# Editing a nanobody against hemerythrin

The starting design is a 113-residue nanobody (VHH) that lies across a mostly helical face of hemerythrin from Terasakiella.

Target sequence: MIKIEWDDYLATGIDVIDMDHKILLGLINQVFDVGVEKDDAKLTLILESLADYVDEHFKREEILMQICGYKNLEEHKEKHRKITETVQGLFKIYQTNPALVNIDGFQTFLADWLPTHILNEDHGYKDTLLANRDLIEMVKDRI

Starting nanobody: EVQLVESGGGVVQPGGSLRLSCVASRIISNSSIMAWYRQTPGNQRDWLATIFKGGITNYADSVKGRFTVSRDNAKNTVYLQMNSLRPEDTALYYCRDIRNSYWGQGTLVTVSS

Structure prediction before any mutation:
């Protein structure tokens, strides 16, 4: 398991999205901390929170990409769908039988995935969204 | 429509403490994800703390060990206990229900000698 630290190179420049990314990073690091403590009850609550928040975050990104007319929206949504299935599927297995889930491997996967997804995929929408700040400002308090 | 009202801000000396309150106009359940943010003039809003389902909390490194987020569902209220305050903590403080994405007007905290 590895801890990840926020670095400004991860920033998209869209404040609600960058705040979401910081929260997700913090949850992934809490899987590290609680996994080291071997507190299964806390780990269940953290994994549930992670699964829920990932879904909420992707909905926000997808709404912003849609209203700004990002041309690769459908491809980006498919990548969100795949990771959401992975996270929710592993959480369901964990709820049923924690021994079937390698928490160390799962945390390491997320710790690698999140920065990679931000840099390779979310930065792809950066120019489109920043060019449409007025549209984003109109809706940001409702997403 | 959910409205969130922050209060408890004020002027305090360095090293002092304040407790901020965030009252919701509708019932907030234990399953709501609530967060605290702050903003200084000319800057983006900074995330500070989140309280998740079951009382799981997460903090930004800049406030960890000094700030504590908690909730009282019977009062529809989320709290931010701020200790060991520093001049750099001077900001407008907001709460947010992440699912509903509503922002209030905030409550001003000024830390000065």
């Amino acid at each position: 398991m590895i801890k990840i630290e926020w670095d400004d190179y991860l920033a998209t420049g869209i404040d609600v999205i960058d705040m979401d990314h910081k929260i997700l990073l913090g949850l992934i690091n809490q899987v590290f901390d609680v996994g080291v403590e071997k507190d299964d009850a806390k780990l269940t609550l953290i994994l549930e929170s992670l699964a829920d928040y990932v879904d909420e975050h992707f909905k926000r990104e997808e709404i912003l990409m849609q209203i700004c007319g990002y041309k690769n929206l459908e491809e980006h949504k498919e990548k969100h769908r795949k990771i959401t299935e992975t996270v929710q599927g592993l959480f369901k297995i964990y709820q049923t039988n924690p021994a079937l889930v390698n928490i160390d491997g799962f945390q390491t996967f997320l710790a690698d995935w999140l920065p990679t997804h931000i840099l390779n995929e979310d930065h792809g929408y950066k120019d489109t969204l920043l060019a449409n700040r007025d549209l984003i400002e109109m809706v940001k308090d409702r997403i | 429509e959910v409205q969130l009202v922050e209060s408890g801000g004020g002027v305090v000396q360095p090293g002092g403490s304040l407790r901020l309150s965030c009252v919701a106009s509708r019932i907030i359940s234990n399953s709501s994800i609530m967060a605290w943010y702050r903003q200084t003039p000319g800057n983006q809003r900074d995330w500070l703390a989140t309280i998740f389902k079951g009382g799981i909390t997460n903090y930004a490194d800049s406030v960890k060990g000094r700030f504590t987020v908690s909730r009282d569902n019977a009062k529809n209220t989320v709290y931010l206990q701020m200790n060991s305050l520093r001049p750099e903590d001077t900001a407008l403080y907001y709460c947010r229900d992440i699912r509903n994405s509503y922002w209030g007007q905030g409550t001003l905290v000024t830390v000065s000698s």

Residues are numbered sequentially along each chain, not by an antibody scheme. All structures and outcomes here are computed predictions, not laboratory measurements.

The binder's CDR2 covers the target's Ile23, Leu27, Leu45 and Ile46, while CDR1 touches its Tyr53. CDR3 reaches the target's Glu56 and C-terminal residues, and the framework meets its Met19 and Asp141. Each variant is compared with the parent, the best design so far.

## Asn58→Ala

The binder's Asn58, in CDR2, rests against the target's Gly26 and hydrogen-bonds to its Gln30. In terms of predicted binding, Asn58→Ala is an improvement, and the variant becomes the parent.

Alanine touches the target's Ile23 instead, suggesting that nonpolar contact serves better here than the hydrogen bond. Elsewhere, the binder's Phe52 reaches the target's Tyr53, and its Arg99 gains a salt bridge to the target's Asp52.

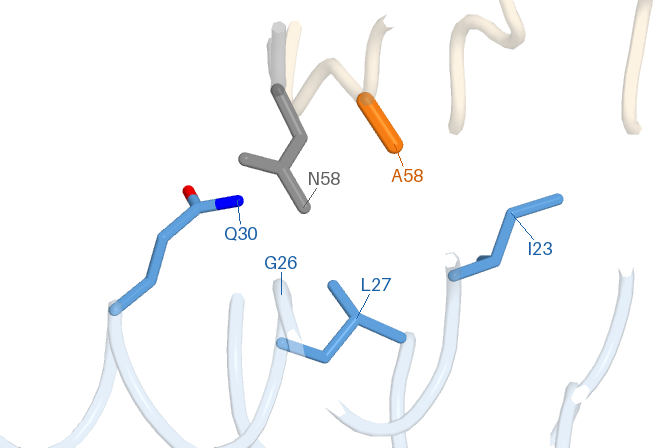
Asn58→Ala beside the target's Ile23, Gly26, Leu27 and Gln30, with the old side chain gray, the new one orange and target residues blue. Throughout, dashed lines are the polar contacts of just the one model drawn; the text follows the consensus of the predictions, so the two can differ.

## Ser101→Thr

The binder's Ser101, in CDR3, touches the target's Arg142 and hydrogen-bonds to its backbone. If Ser101→Thr is introduced, binding is expected to weaken sharply, so the parent stays.

The variant cannot be placed reliably on the target. Threonine keeps the hydroxyl but branches close to the backbone, which may crowd this spot.

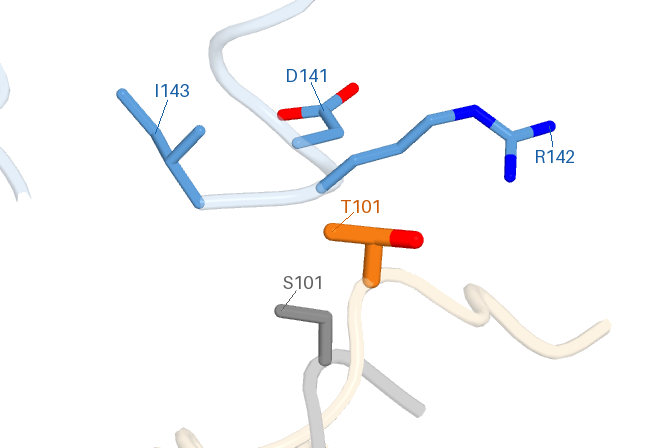
Ser101→Thr laid onto the parent's pose, near the target's Asp141, Arg142 and Ile143.

## Phe52→Ile

In CDR2, the binder's Phe52 spans the target's Ile23, Leu27, Ser49 and Tyr53. Phe52→Ile is a probable impairment, and a large one, so it is dropped.

No trustworthy binding arrangement emerges. Isoleucine is also hydrophobic, but probably lacks the reach and flat face needed to cover this patch.

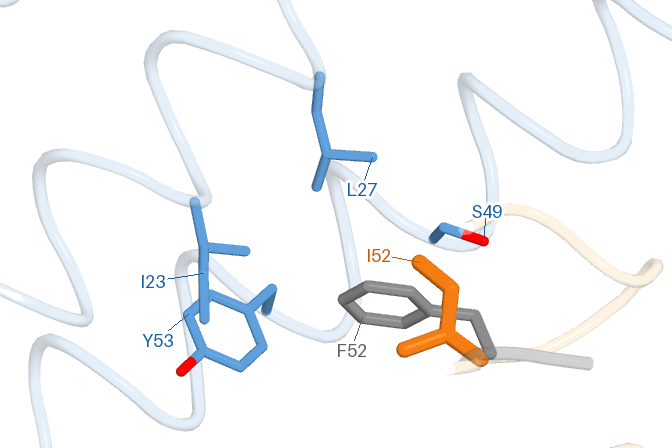
Phe52→Ile laid onto the parent's pose, among the target's Ile23, Leu27, Ser49 and Tyr53.

## Arg99→Tyr

The binder's Arg99, in CDR3, forms salt bridges with the target's Asp52 and Glu56. Arg99→Tyr is predicted to be highly detrimental to binding and is not kept.

The variant's position on the target is uncertain. A likely cause is that neutral tyrosine cannot offset the negative charge of this acidic pair.

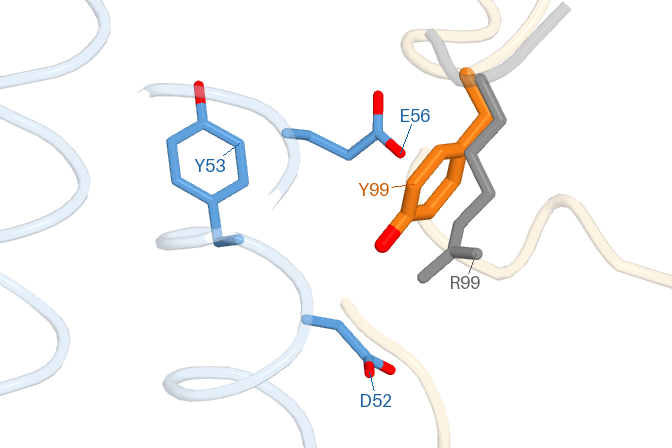
Arg99→Tyr near the target's Asp52, Tyr53 and Glu56.

## Arg96→Phe

The binder's Arg96, also in CDR3, hydrogen-bonds to the backbone of the target's last residue, Ile143. For predicted binding, Arg96→Phe is a long step backward, leaving the parent in place.

No dependable complex is modelled. Phenylalanine's side chain cannot donate a hydrogen bond, so the binder may lose its hold on the target's tail.

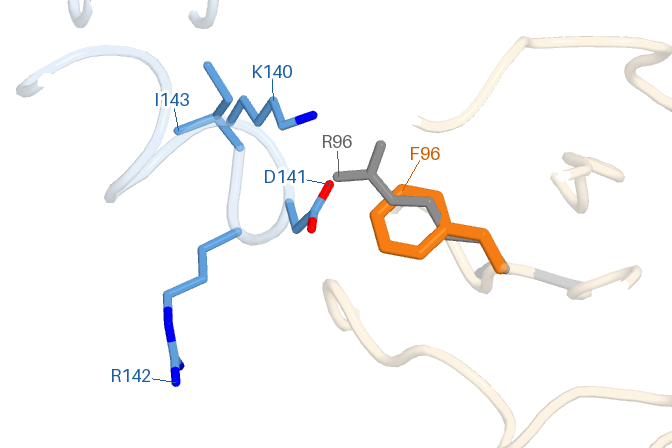
Arg96→Phe laid onto the parent's pose, beside the target's Lys140, Asp141, Arg142 and Ile143.

## Ile33→Leu and Phe52→Glu

The binder's Ile33, in CDR1, leans on the target's Tyr53, part of the patch that the binder's Phe52 covers. With Ile33→Leu and Phe52→Glu, binding is expected to weaken greatly, and neither is retained.

The binder's placement is again unresolved. Putting a charge on a largely nonpolar surface is a plausible cause, but the two edits cannot be separated.

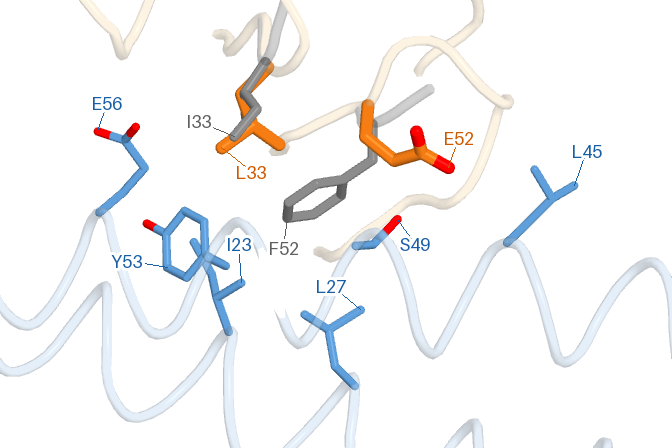
Ile33→Leu and Phe52→Glu laid onto the parent's pose, near the target's Ile23, Leu27, Ser49 and Tyr53.

## Ala58→Ile

The binder's Ala58 touches only Ile23 on the target. Ala58→Ile is a probable improvement by a wide margin, and this variant becomes the parent.

Isoleucine keeps that contact and extends to the target's Gly26 and Leu27. Glycine has no side chain and leaves a hollow on a helix, which the larger hydrophobic group likely fills. The binder's Ile56 also reaches the target's Lys42, and its Ile98 meets the target's Tyr53.

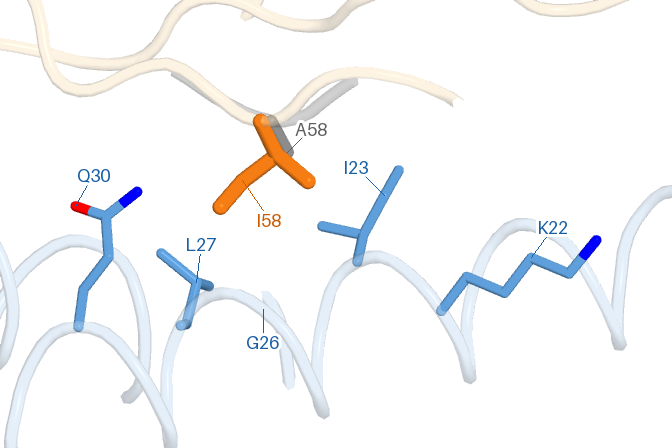
Ala58→Ile beside the target's Lys22, Ile23, Gly26, Leu27 and Gln30.

## Arg99→Tyr alongside Ile58

In this parent, the binder's Arg99 still pairs with the target's Asp52 and Glu56. Applied here, Arg99→Tyr is predicted to be very harmful to binding and is discarded.

Tyrosine lies against the target's Glu56, but both salt bridges vanish. Contact alone appears a poor substitute for complementary charge.

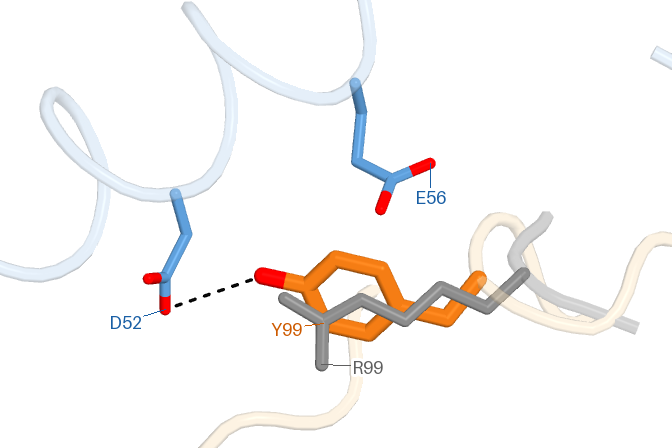
Arg99→Tyr near the target's Asp52 and Glu56.

## Lys53→Asn and Ile56→Tyr

In CDR2, the binder's Lys53 forms a salt bridge with the target's Glu48, and its Ile56 nestles against the target's Lys42, Leu45 and Ile46. Together, Lys53→Asn and Ile56→Tyr are a major predicted setback, so the parent stands.

The binder shifts. Its Asn53 hydrogen-bonds to the target's Gln30 and Ser49, and its Tyr56 moves to the target's Gly26, Asn29 and Gln30. Framework contacts with the target's Met19, Ile23 and Asp141 are lost. The new interactions apparently fail to replace the old, though neither edit can be singled out.

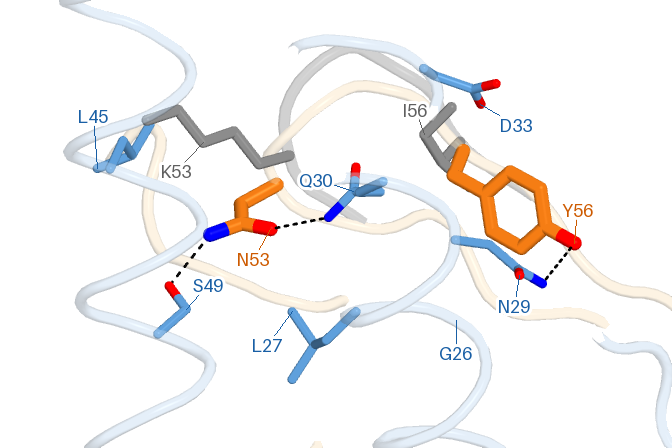
Lys53→Asn and Ile56→Tyr, with the old binder laid onto the new pose, near the target's Gly26, Asn29, Gln30, Leu45 and Ser49.

## Thr50→Val and Arg99→Lys

The binder's Thr50, in CDR2, only grazes the target's Ile23, while its Arg99 bridges the acidic pair. With Thr50→Val and Arg99→Lys, binding is expected to improve, and both are carried forward.

Valine swaps a hydroxyl for a methyl and settles against the target's Ile23. Lysine keeps the salt bridge to the target's Asp52 but merely touches its Glu56. Better hydrophobic contact could explain the gain, although this variant alone cannot assign credit.

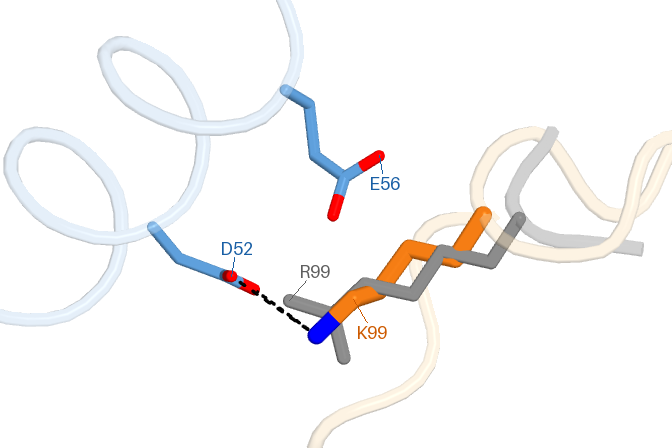
Arg99→Lys near the target's Asp52 and Glu56.

## Ile33→Val

The binder's Ile33 still rests on the target's Tyr53. Ile33→Val is a probable wash, and the parent is kept.

Valine maintains that contact, so the extra carbon seems dispensable. The binder's Lys99 loses its salt bridge to the target's Asp52 with no evident net cost, a caution against reading too much into one modelled contact.

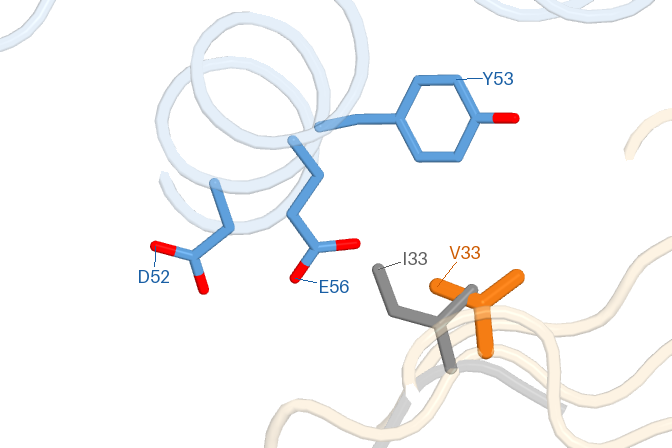
Ile33→Val near the target's Asp52, Tyr53 and Glu56.

## Ile56→Lys

The binder's Ile56 sits against the target's Leu45 and Ile46. Ile56→Lys is predicted to be severely detrimental to binding and is set aside.

No convincing placement is found. Lysine probably brings an unwelcome charge to these hydrophobic side chains, with the target's own Lys42 nearby.

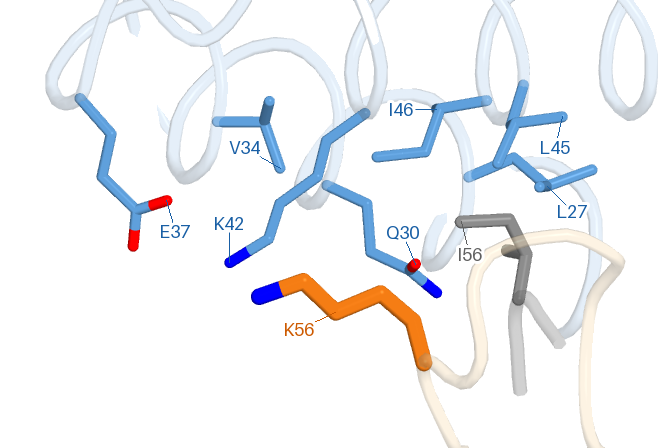
Ile56→Lys laid onto the parent's pose, near the target's Leu27, Lys42, Leu45 and Ile46.

## Lys99→Arg

The binder's Lys99 pairs with the target's Asp52 and touches its Glu56. In predicted binding, Lys99→Arg is neither a gain nor a loss, so lysine stays.

Arginine restores the salt bridge to the target's Glu56, yet either positive residue seems sufficient. Because this reversal isolates one of the earlier paired edits, it points to Thr50→Val as the source of that gain.

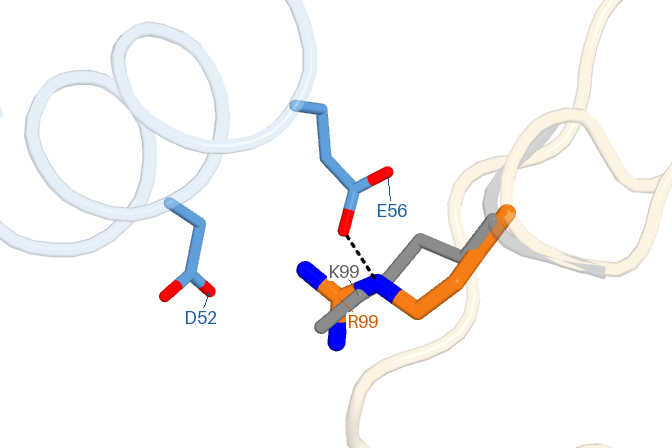
Lys99→Arg near the target's Asp52 and Glu56.

## Lys99→Leu

The binder's Lys99 again starts beside the target's Asp52 and Glu56. If Lys99→Leu is introduced, binding is expected to weaken, and the parent is unchanged.

Leucine touches the target's Glu56 but cannot form a salt bridge. As with tyrosine, the missing positive charge is the likely problem.

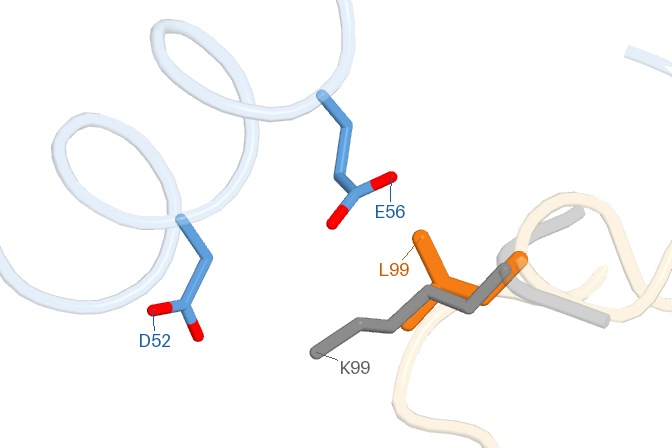
Lys99→Leu near the target's Asp52 and Glu56.

## Ser31→Asp and Ile56→Asn

The binder's Ser31, in CDR1, just brushes the target's Asp52, while its Ile56 covers the target's Leu45 and Ile46. Ser31→Asp with Ile56→Asn is a probable impairment, and neither is adopted.

Aspartate remains marginal to the interface. Asparagine trades the hydrophobic contacts for hydrogen bonds to the target's Gln30 and Ser49, and the binder's Phe52 loses touch with the target's Ile23. Lost nonpolar contact would fit the other results at position 56, but the added negative charge may contribute.

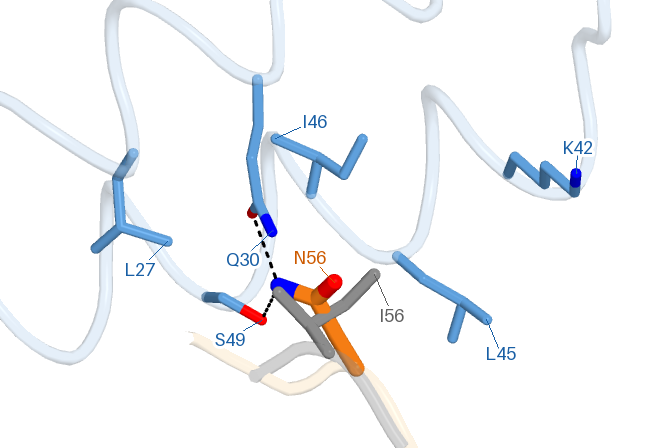
Ile56→Asn near the target's Leu27, Gln30, Leu45, Ile46 and Ser49.

## Ser101→Asn

The binder's Ser101 still hydrogen-bonds to the backbone of the target's Arg142. Ser101→Asn is predicted to be neutral for binding, so serine remains.

Asparagine preserves the bond and also touches the target's Ile143. It is larger than threonine, which suggests that threonine's trouble, on an earlier parent, lies in its branching rather than its size.

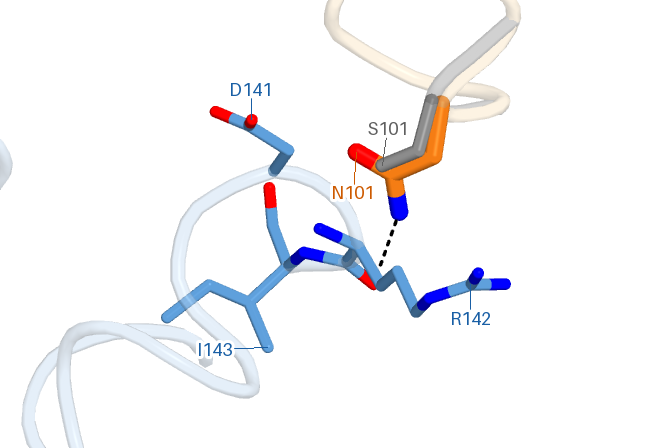
Ser101→Asn near the target's Asp141, Arg142 and Ile143.

## The final design

The best design carries Thr50→Val, Asn58→Ile and Arg99→Lys. It is predicted to bind far better than the start, with a confidently modelled interface.

Final nanobody: EVQLVESGGGVVQPGGSLRLSCVASRIISNSSIMAWYRQTPGNQRDWLAVIFKGGITIYADSVKGRFTVSRDNAKNTVYLQMNSLRPEDTALYYCRDIKNSYWGQGTLVTVSS

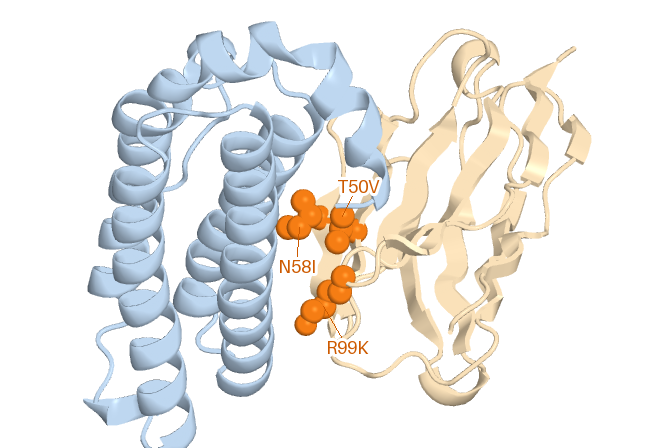
The whole final complex, with the target pale blue, the binder pale orange and side chains that differ from the start as orange spheres.

## What this target wants

The predictions favor hydrophobic coverage of the target's Ile23, Gly26 and Leu27, supplied by the binder's Val50, aromatic Phe52 and Ile58. They also favor isoleucine at binder position 56, against the target's Leu45 and Ile46, and either isoleucine or valine at 33, against its Tyr53.

Around that core, they favor lysine or arginine at binder position 99, facing the target's Asp52 and Glu56. At the target's tail, the preferred partners are arginine at 96 and serine or asparagine at 101, both hydrogen-bonding to its backbone. The binder's Lys53 pairs with the target's Glu48, but is never edited alone, so its value is uncertain.

The predictions argue against replacing the ring at binder position 52, putting polar or charged groups at 56, removing the charge at 99, or placing phenylalanine at 96 or threonine at 101.